# Nanobody replacements against an Oscillospiraceae ribosome-associated protein

The target is a ribosome-associated protein from Oscillospiraceae, possibly a single domain of it.

Target sequence: MQKIKVPIRTEYIKMDSLLKFAGVADTGGMAKEIIEQGEVTLDGETVVQRGKKVRPGMTVQVGLDVLIEVTSA

Starting nanobody, numbered sequentially along the chain: QVQLQESGGGLVQAGGSLRLSCAASGSTSDIFRMGWYRQAPGKQRELVAAILSDGSTLYANSVKGRFTISRDNAANTVYLQMNSLKPEDTAVYYCNVRRAYDPENPDGYWGQGTQVTVSS

The predicted pose of the binder on its target:
Amino acid sequence: MQKIKVPIRTEYIKMDSLLKFAGVADTGGMAKEIIEQGEVTLDGETVVQRGKKVRPGMTVQVGLDVLIEVTSA
Amino acid sequence: QVQLQESGGGLVQAGGSLRLSCAASGSTSDIFRMGWYRQAPGKQRELVAAILSDGSTLYANSVKGRFTISRDNAANTVYLQMNSLKPEDTAVYYCNVRRAYDPENPDGYWGQGTQVTVSS
């Protein structure tokens, strides 16, 4: 399990932007596909909306391989 | 602002090696990610390798086992060791540095690019 801390200066980051920013997806289209196929959880709940807002303190898991902790910058 | 100083590109024969360097200066205290992208003529820019502030690494499948990314945290410098180079590695390589997420600069900071040319 690879753990990534992603600092943001904003109140939230959209899920597709998060996957691109962290480097899990190379493009917005790839991020969209990963999310819509149900490979992503937010604080343990499956999310399929690419625009889901992710806030500091939340944890995003992508499949079995990557865990993203979003933090305040 | 972050300023990037790239070095290490050039012309090399297939099977050869090159080492790229990129030093970041300026507002570097919140750098989250450093790495390289490359763009060959007529192709989209693609991620080559990245290293995160916790030391974890990401590689494109096409370069795994041949390229190694590393980072000197004290110098805010990232390195790409490119071994077993192939003509298809020919591209302009761009250093990329990402600070904390900001929608006004979501792609971070880019170097000017350095040409890598691999002859057969």

Every structure and binding outcome described here is a computational prediction, not a measurement.

## F32Y

Against the starting design, which is the first running best, the F32Y variant loses on predicted affinity. The replacement adds a hydroxyl to an aromatic ring in the binder's CDR1, making its tip longer and more polar. Neither design settles into a reliable position on the target, so no contact explains the loss.

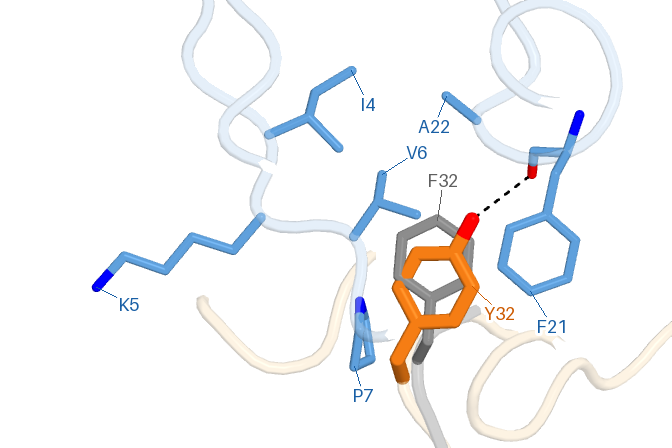
F32Y near target Ile4, Lys5, Val6, Pro7, Phe21 and Ala22, with the old side chain gray, the new one orange and target residues blue. Throughout, dashed lines are the polar contacts of just the one model drawn; the discussion ignores those that don't recur across predictions.

## F32L

With F32L in place, predicted binding is weaker than for the running best. Leucine keeps the position hydrophobic but gives up the flat ring, and the binder's placement remains uncertain. Since tyrosine also loses, the position may favor the particular shape and nonpolar character of phenylalanine. Phe32 stays.

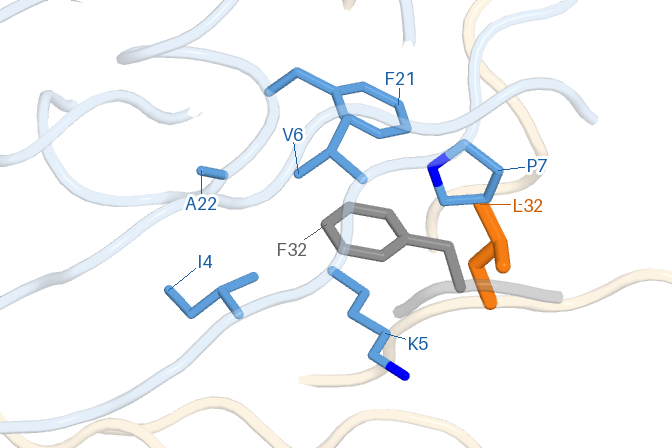
F32L with target Ile4, Lys5, Val6, Pro7, Phe21 and Ala22.

## L52S

The predicted binding call for L52S is no change. A hydrophobic side chain in the binder's CDR2 becomes small and polar. With neither version docked convincingly, the tie says little about what this position could offer in a settled interface. Leu52 is retained.

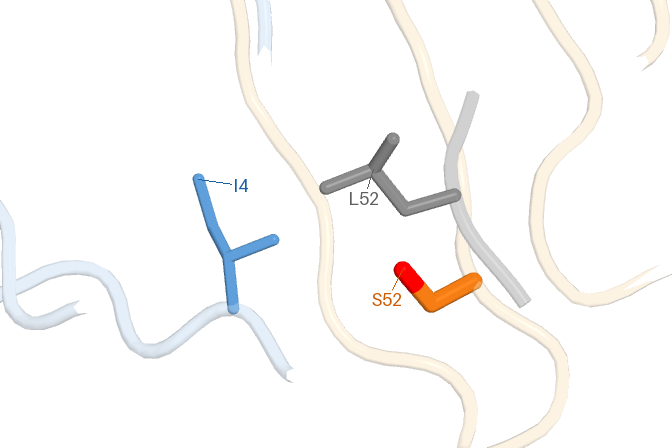
L52S beside target Ile4.

## R98S

As a result of R98S, predicted affinity holds. The binder loses a long, positively charged side chain near the start of CDR3, and there are still no dependable contacts to compare. The running best keeps Arg98.

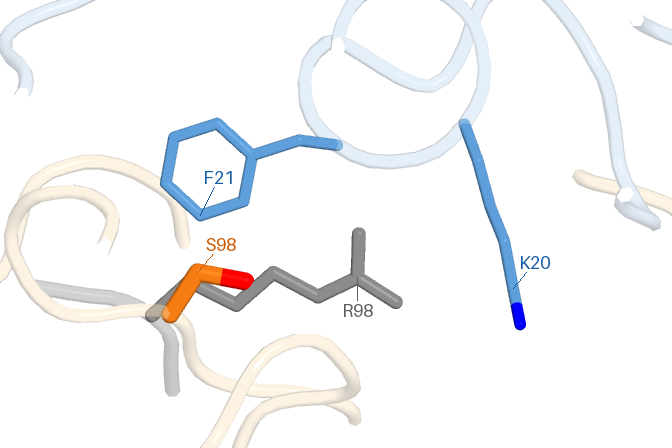
R98S with target Lys20 and Phe21.

## D54E+A100R+D102Q

With D54E+A100R+D102Q installed, the nanobody is expected to be an inferior binder. The variant lengthens an acid in CDR2, while adding a bulky positive residue and removing a negative charge in CDR3. Its binding geometry is unresolved, and the loss cannot be assigned to any one replacement. None is kept.

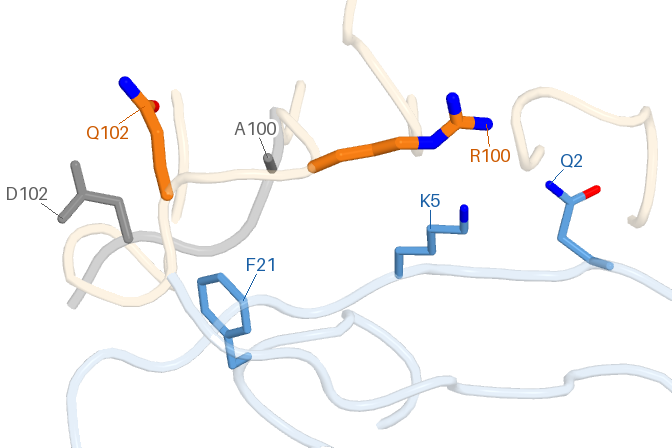
A100R and D102Q with target Gln2, Lys5 and Phe21, the old binder laid onto the new pose.

## Y101I

Against the running best, the Y101I variant loses on computed affinity. Isoleucine removes a broad ring and its hydroxyl from the binder's CDR3 and introduces a branch next to the backbone. Either change could matter, but neither design is placed well enough to tell. Tyr101 stays.

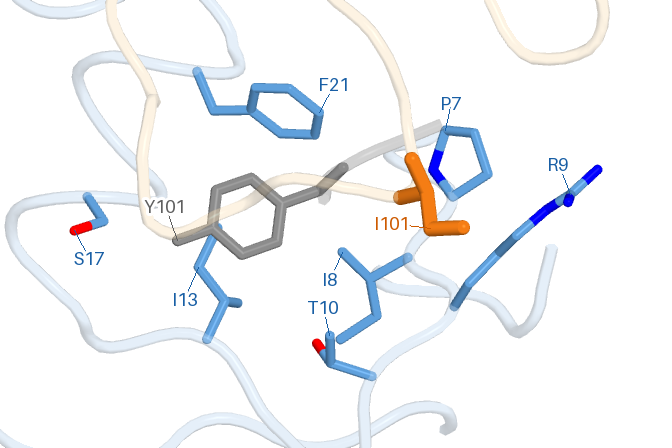
Y101I among target Pro7, Ile8, Arg9, Thr10, Ile13, Ser17 and Phe21.

## P106E

With P106E in place, modelled binding is stronger than for the running best. A credible docked arrangement appears for the first time, with Glu106 in the binder's CDR3 just brushing target Ser17 and Phe21.

Such light contact hardly explains the gain. Replacing proline frees the backbone and adds a negative charge, either of which might help the loop settle against the target. P106E is carried forward.

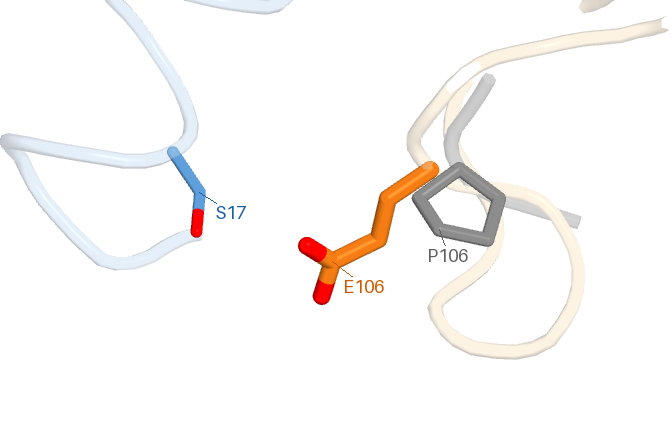
P106E beside target Ser17.

## E106L

The predicted binding call for E106L is a large loss. Where the binder's glutamate grazed target Ser17 and Phe21, leucine leaves the complex without a trustworthy arrangement.

Leucine also lacks proline's backbone constraint, so removing proline is probably not enough to account for the previous gain. The charge or polarity of glutamate seems to matter, although no salt bridge to the target shows why. Glu106 stays.

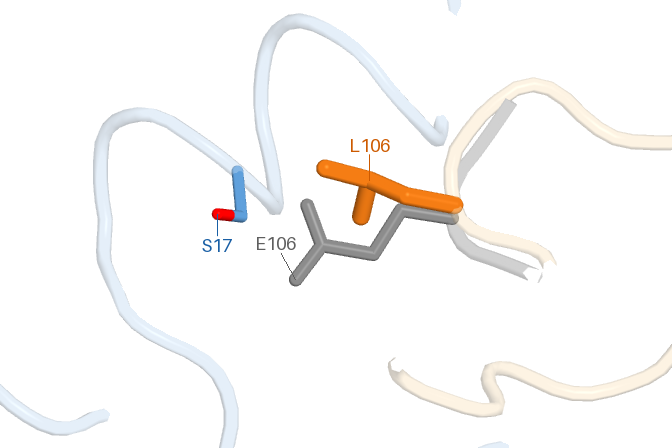
E106L beside target Ser17.

## R99V

As a result of R99V, computed affinity holds. Arg99 in the binder's CDR3 sits close to target Arg9, putting like charges together. Valine removes that pairing and makes only glancing contact with target Phe21. Relieving the apparent repulsion is evidently not enough for a gain here, and the running best keeps Arg99.

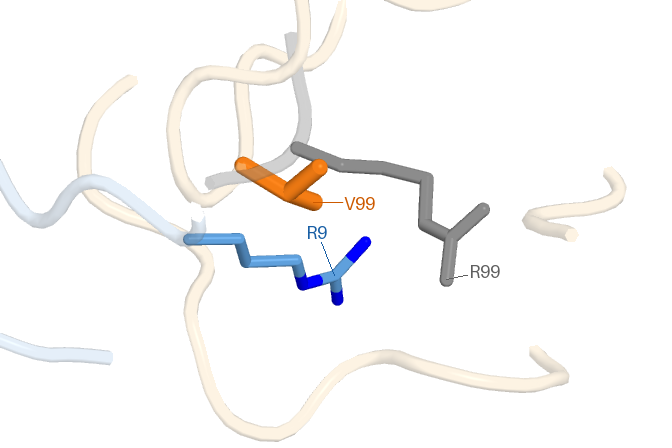
R99V near target Arg9.

## R33M

With R33M installed, the nanobody is predicted to be a far superior binder. Arg33 in its CDR1 only skims target Phe21 and Gly23. Methionine touches the same residues lightly and extends that contact to Ala22.

The larger changes lie elsewhere. Binder Phe32 now rests against target Ala22, binder Leu52 meets target Ile4, and binder Leu47 gains a backbone hydrogen bond to target Asp26. A plausible reading is that arginine's charge suits this nonpolar patch poorly, whereas flexible, neutral methionine lets the surrounding surfaces close together. R33M is carried forward.

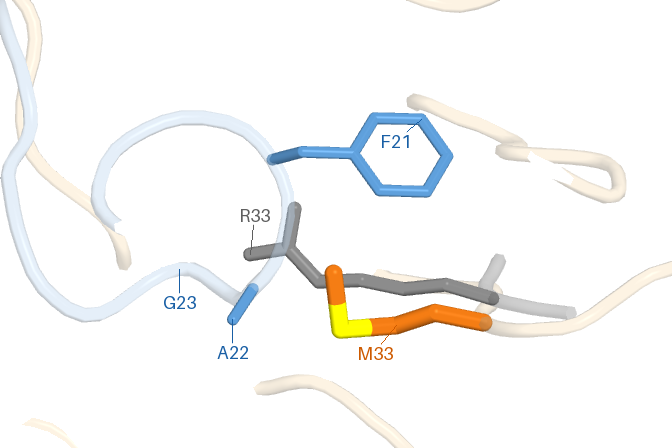
R33M with target Phe21, Ala22 and Gly23.

## A100P

Against the running best, the A100P variant ties on predicted affinity. Ala100 in the binder's CDR3 lies against target Pro7 and Arg9. Proline keeps that contact and also reaches target Ala73, but binder Phe32 loses its packing with target Ile4 and Ala22. The added and lost contacts may offset each other. The running best retains Ala100.

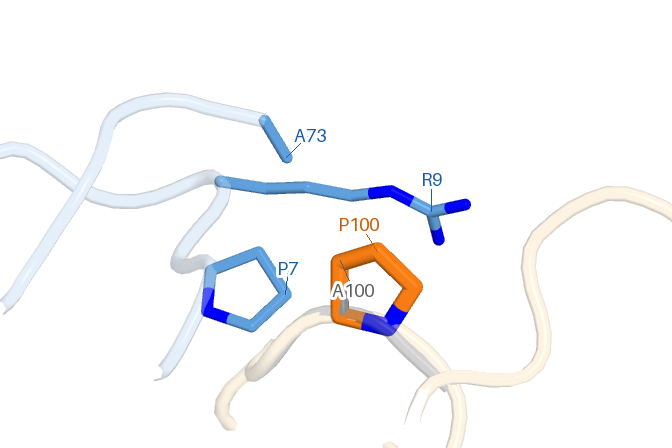
A100P with target Pro7, Arg9 and Ala73.

## Y101V

With Y101V in place, predicted binding is far weaker than for the running best. The binder's Tyr101 forms backbone-to-backbone hydrogen bonds with target Pro7 and Arg9, and nestles among target Ile8, Thr10, Ile13 and Phe21. With valine, the binder no longer has a well-defined position.

Valine has the same backbone bonding groups, so the side chain is the likely cause. The ring probably fills a largely hydrophobic site and holds the loop in register for those bonds. The earlier loss with isoleucine fits this reading, since neither branched residue offers the ring's reach. Tyr101 stays.

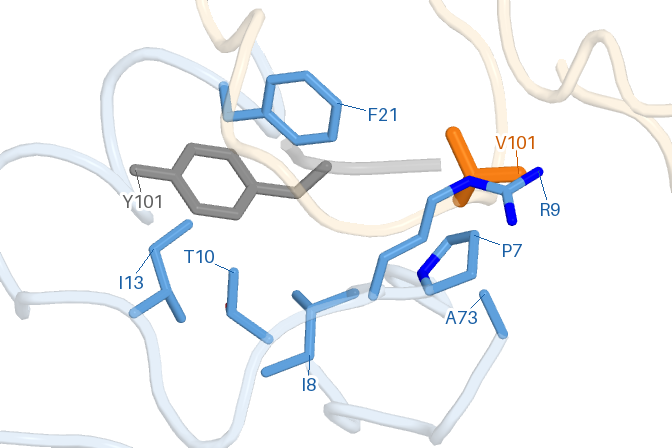
Y101V with target Pro7, Ile8, Arg9, Thr10, Ile13, Phe21 and Ala73, the variant laid onto the earlier design's pose.

## R98K

The predicted binding call for R98K is a gain. The binder's Arg98 leans on target Phe21 and hydrogen-bonds to the backbone of target Lys20 and Phe21. Lysine keeps the packing but gives up the hydrogen bonds. Elsewhere, binder Leu58 gains contact with target Ile4, while binder Phe32 loses contact with target Ala22.

The contacts do not clearly explain the improvement. Lysine's slimmer end may fit more easily while its hydrocarbon stem still covers the target's ring. Serine's earlier tie also suggests that arginine is dispensable, though that comparison lacks a settled complex. R98K is carried forward.

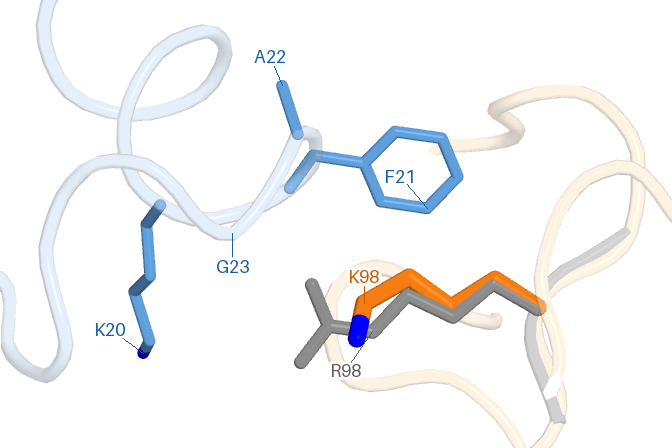
R98K with target Lys20, Phe21, Ala22 and Gly23.

## S53T+R99I+A100P

As a result of S53T+R99I+A100P, predicted affinity increases. Position 53 in the binder's CDR2 has no consistent target contact as either serine or threonine. Ile99 removes the positive charge next to target Arg9 and lightly touches that residue and target Phe21. Pro100 again adds target Ala73 to its contacts with Pro7 and Arg9.

The interface also shifts around CDR2. Binder Leu58 trades target Ile4 for Val66, and a backbone hydrogen bond to target Gln2 passes from binder Thr57 to Tyr59. Binder Leu47 loses its backbone hydrogen bond to target Asp26.

Less repulsion and a stiffer CDR3 could both help, but R99V and A100P each only tie on earlier designs. The credit therefore belongs to the combination, and all three replacements are carried forward.

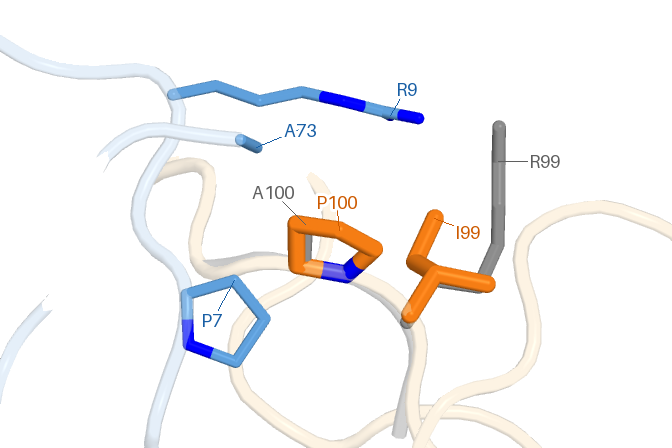
A100P and R99I with target Pro7, Arg9 and Ala73.

## F32K+L52P+S56A

With F32K+L52P+S56A installed, the nanobody is expected to be a far inferior binder. Its Phe32 lies against target Val6, Pro7 and Phe21, whereas lysine keeps only Pro7. Binder Leu52 sits firmly on target Ile4, which proline merely grazes. Binder Ser56 brushes target Lys3 and Ile4, while alanine forms a backbone-to-backbone hydrogen bond with Lys3.

In the framework, Leu47 regains its backbone hydrogen bond to target Asp26, and Gln44 loses contact with target Thr27. The added hydrogen bonds apparently cannot make up for the lost packing. That fits the earlier preference for Phe32, but this variant isolates no single cause. None of the replacements is kept.

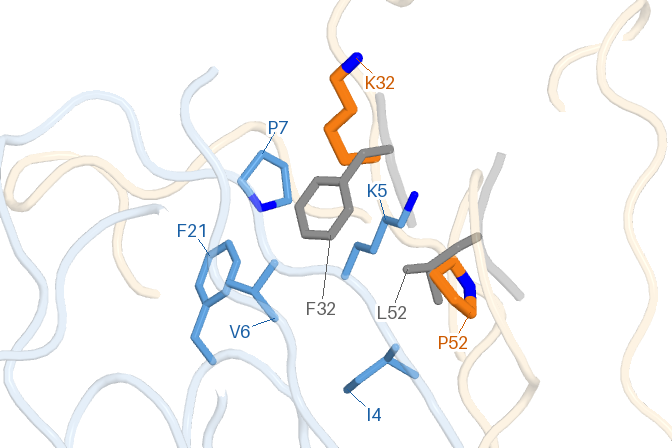
F32K and L52P with target Ile4, Lys5, Val6, Pro7 and Phe21.

## D54G+L58V+D102L

Against the running best, the D54G+L58V+D102L variant loses heavily on predicted affinity. Before the change, binder Asp54 and Asp102 lightly touch target Lys5 and Arg9, respectively, and binder Leu58 rests on target Gln2 and Val66. Afterward, the binder cannot be placed reliably.

The variant removes acids near positive target residues, shortens a packing side chain and loosens the CDR2 backbone with glycine. Any of these could contribute, and the running best is unchanged.

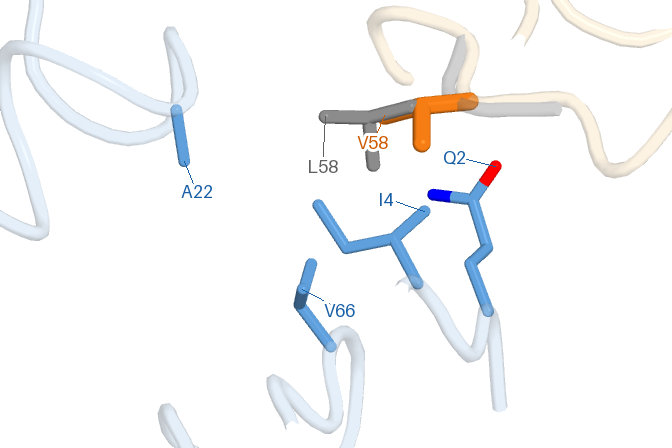
L58V with target Gln2, Ile4, Ala22 and Val66, the variant laid onto the earlier design's pose.

## The overall best design

The best design carries R33M+S53T+R98K+R99I+A100P+P106E. It is predicted to bind far better than the starting nanobody, and its interface is modelled with confidence.

Final sequence: QVQLQESGGGLVQAGGSLRLSCAASGSTSDIFMMGWYRQAPGKQRELVAAILTDGSTLYANSVKGRFTISRDNAANTVYLQMNSLKPEDTAVYYCNVKIPYDPENEDGYWGQGTQVTVSS

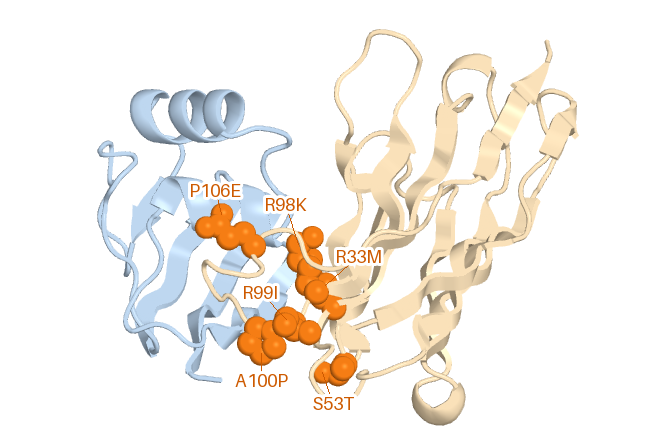
The whole final complex, with the target pale blue, the binder pale orange and side chains that differ from the start as orange spheres.

## What this target wants from a binder

The predictions favor a large aromatic residue at binder position 101. Tyrosine there covers target Ile8, Thr10, Ile13 and Phe21 while its backbone pairs with Pro7 and Arg9. Binder Pro100 and Pro103 flank it, the latter resting on target Thr10.

They also favor hydrophobic coverage of the neighboring surface: binder Phe32 on target Val6, Pro7 and Phe21, Leu52 on Ile4, and Leu58 on Gln2 and Val66. The evidence for the leucines is weaker, coming from contacts and combined replacements. Near target Phe21, the preferred binder residues are neutral methionine at 33, lysine at 98 and glutamate at 106.

Around target Arg9, the best model pairs binder Asp30 in a salt bridge and places a neutral residue at 99, though neither feature is shown to help by itself. Binder Glu46 remains close to target Asp26, a possible repulsion that is untested.

The predictions disfavor smaller branched residues at binder position 101, tyrosine or leucine at 32, arginine at 33, and proline or leucine at 106. They also caution against giving up hydrophobic packing for extra hydrogen bonds.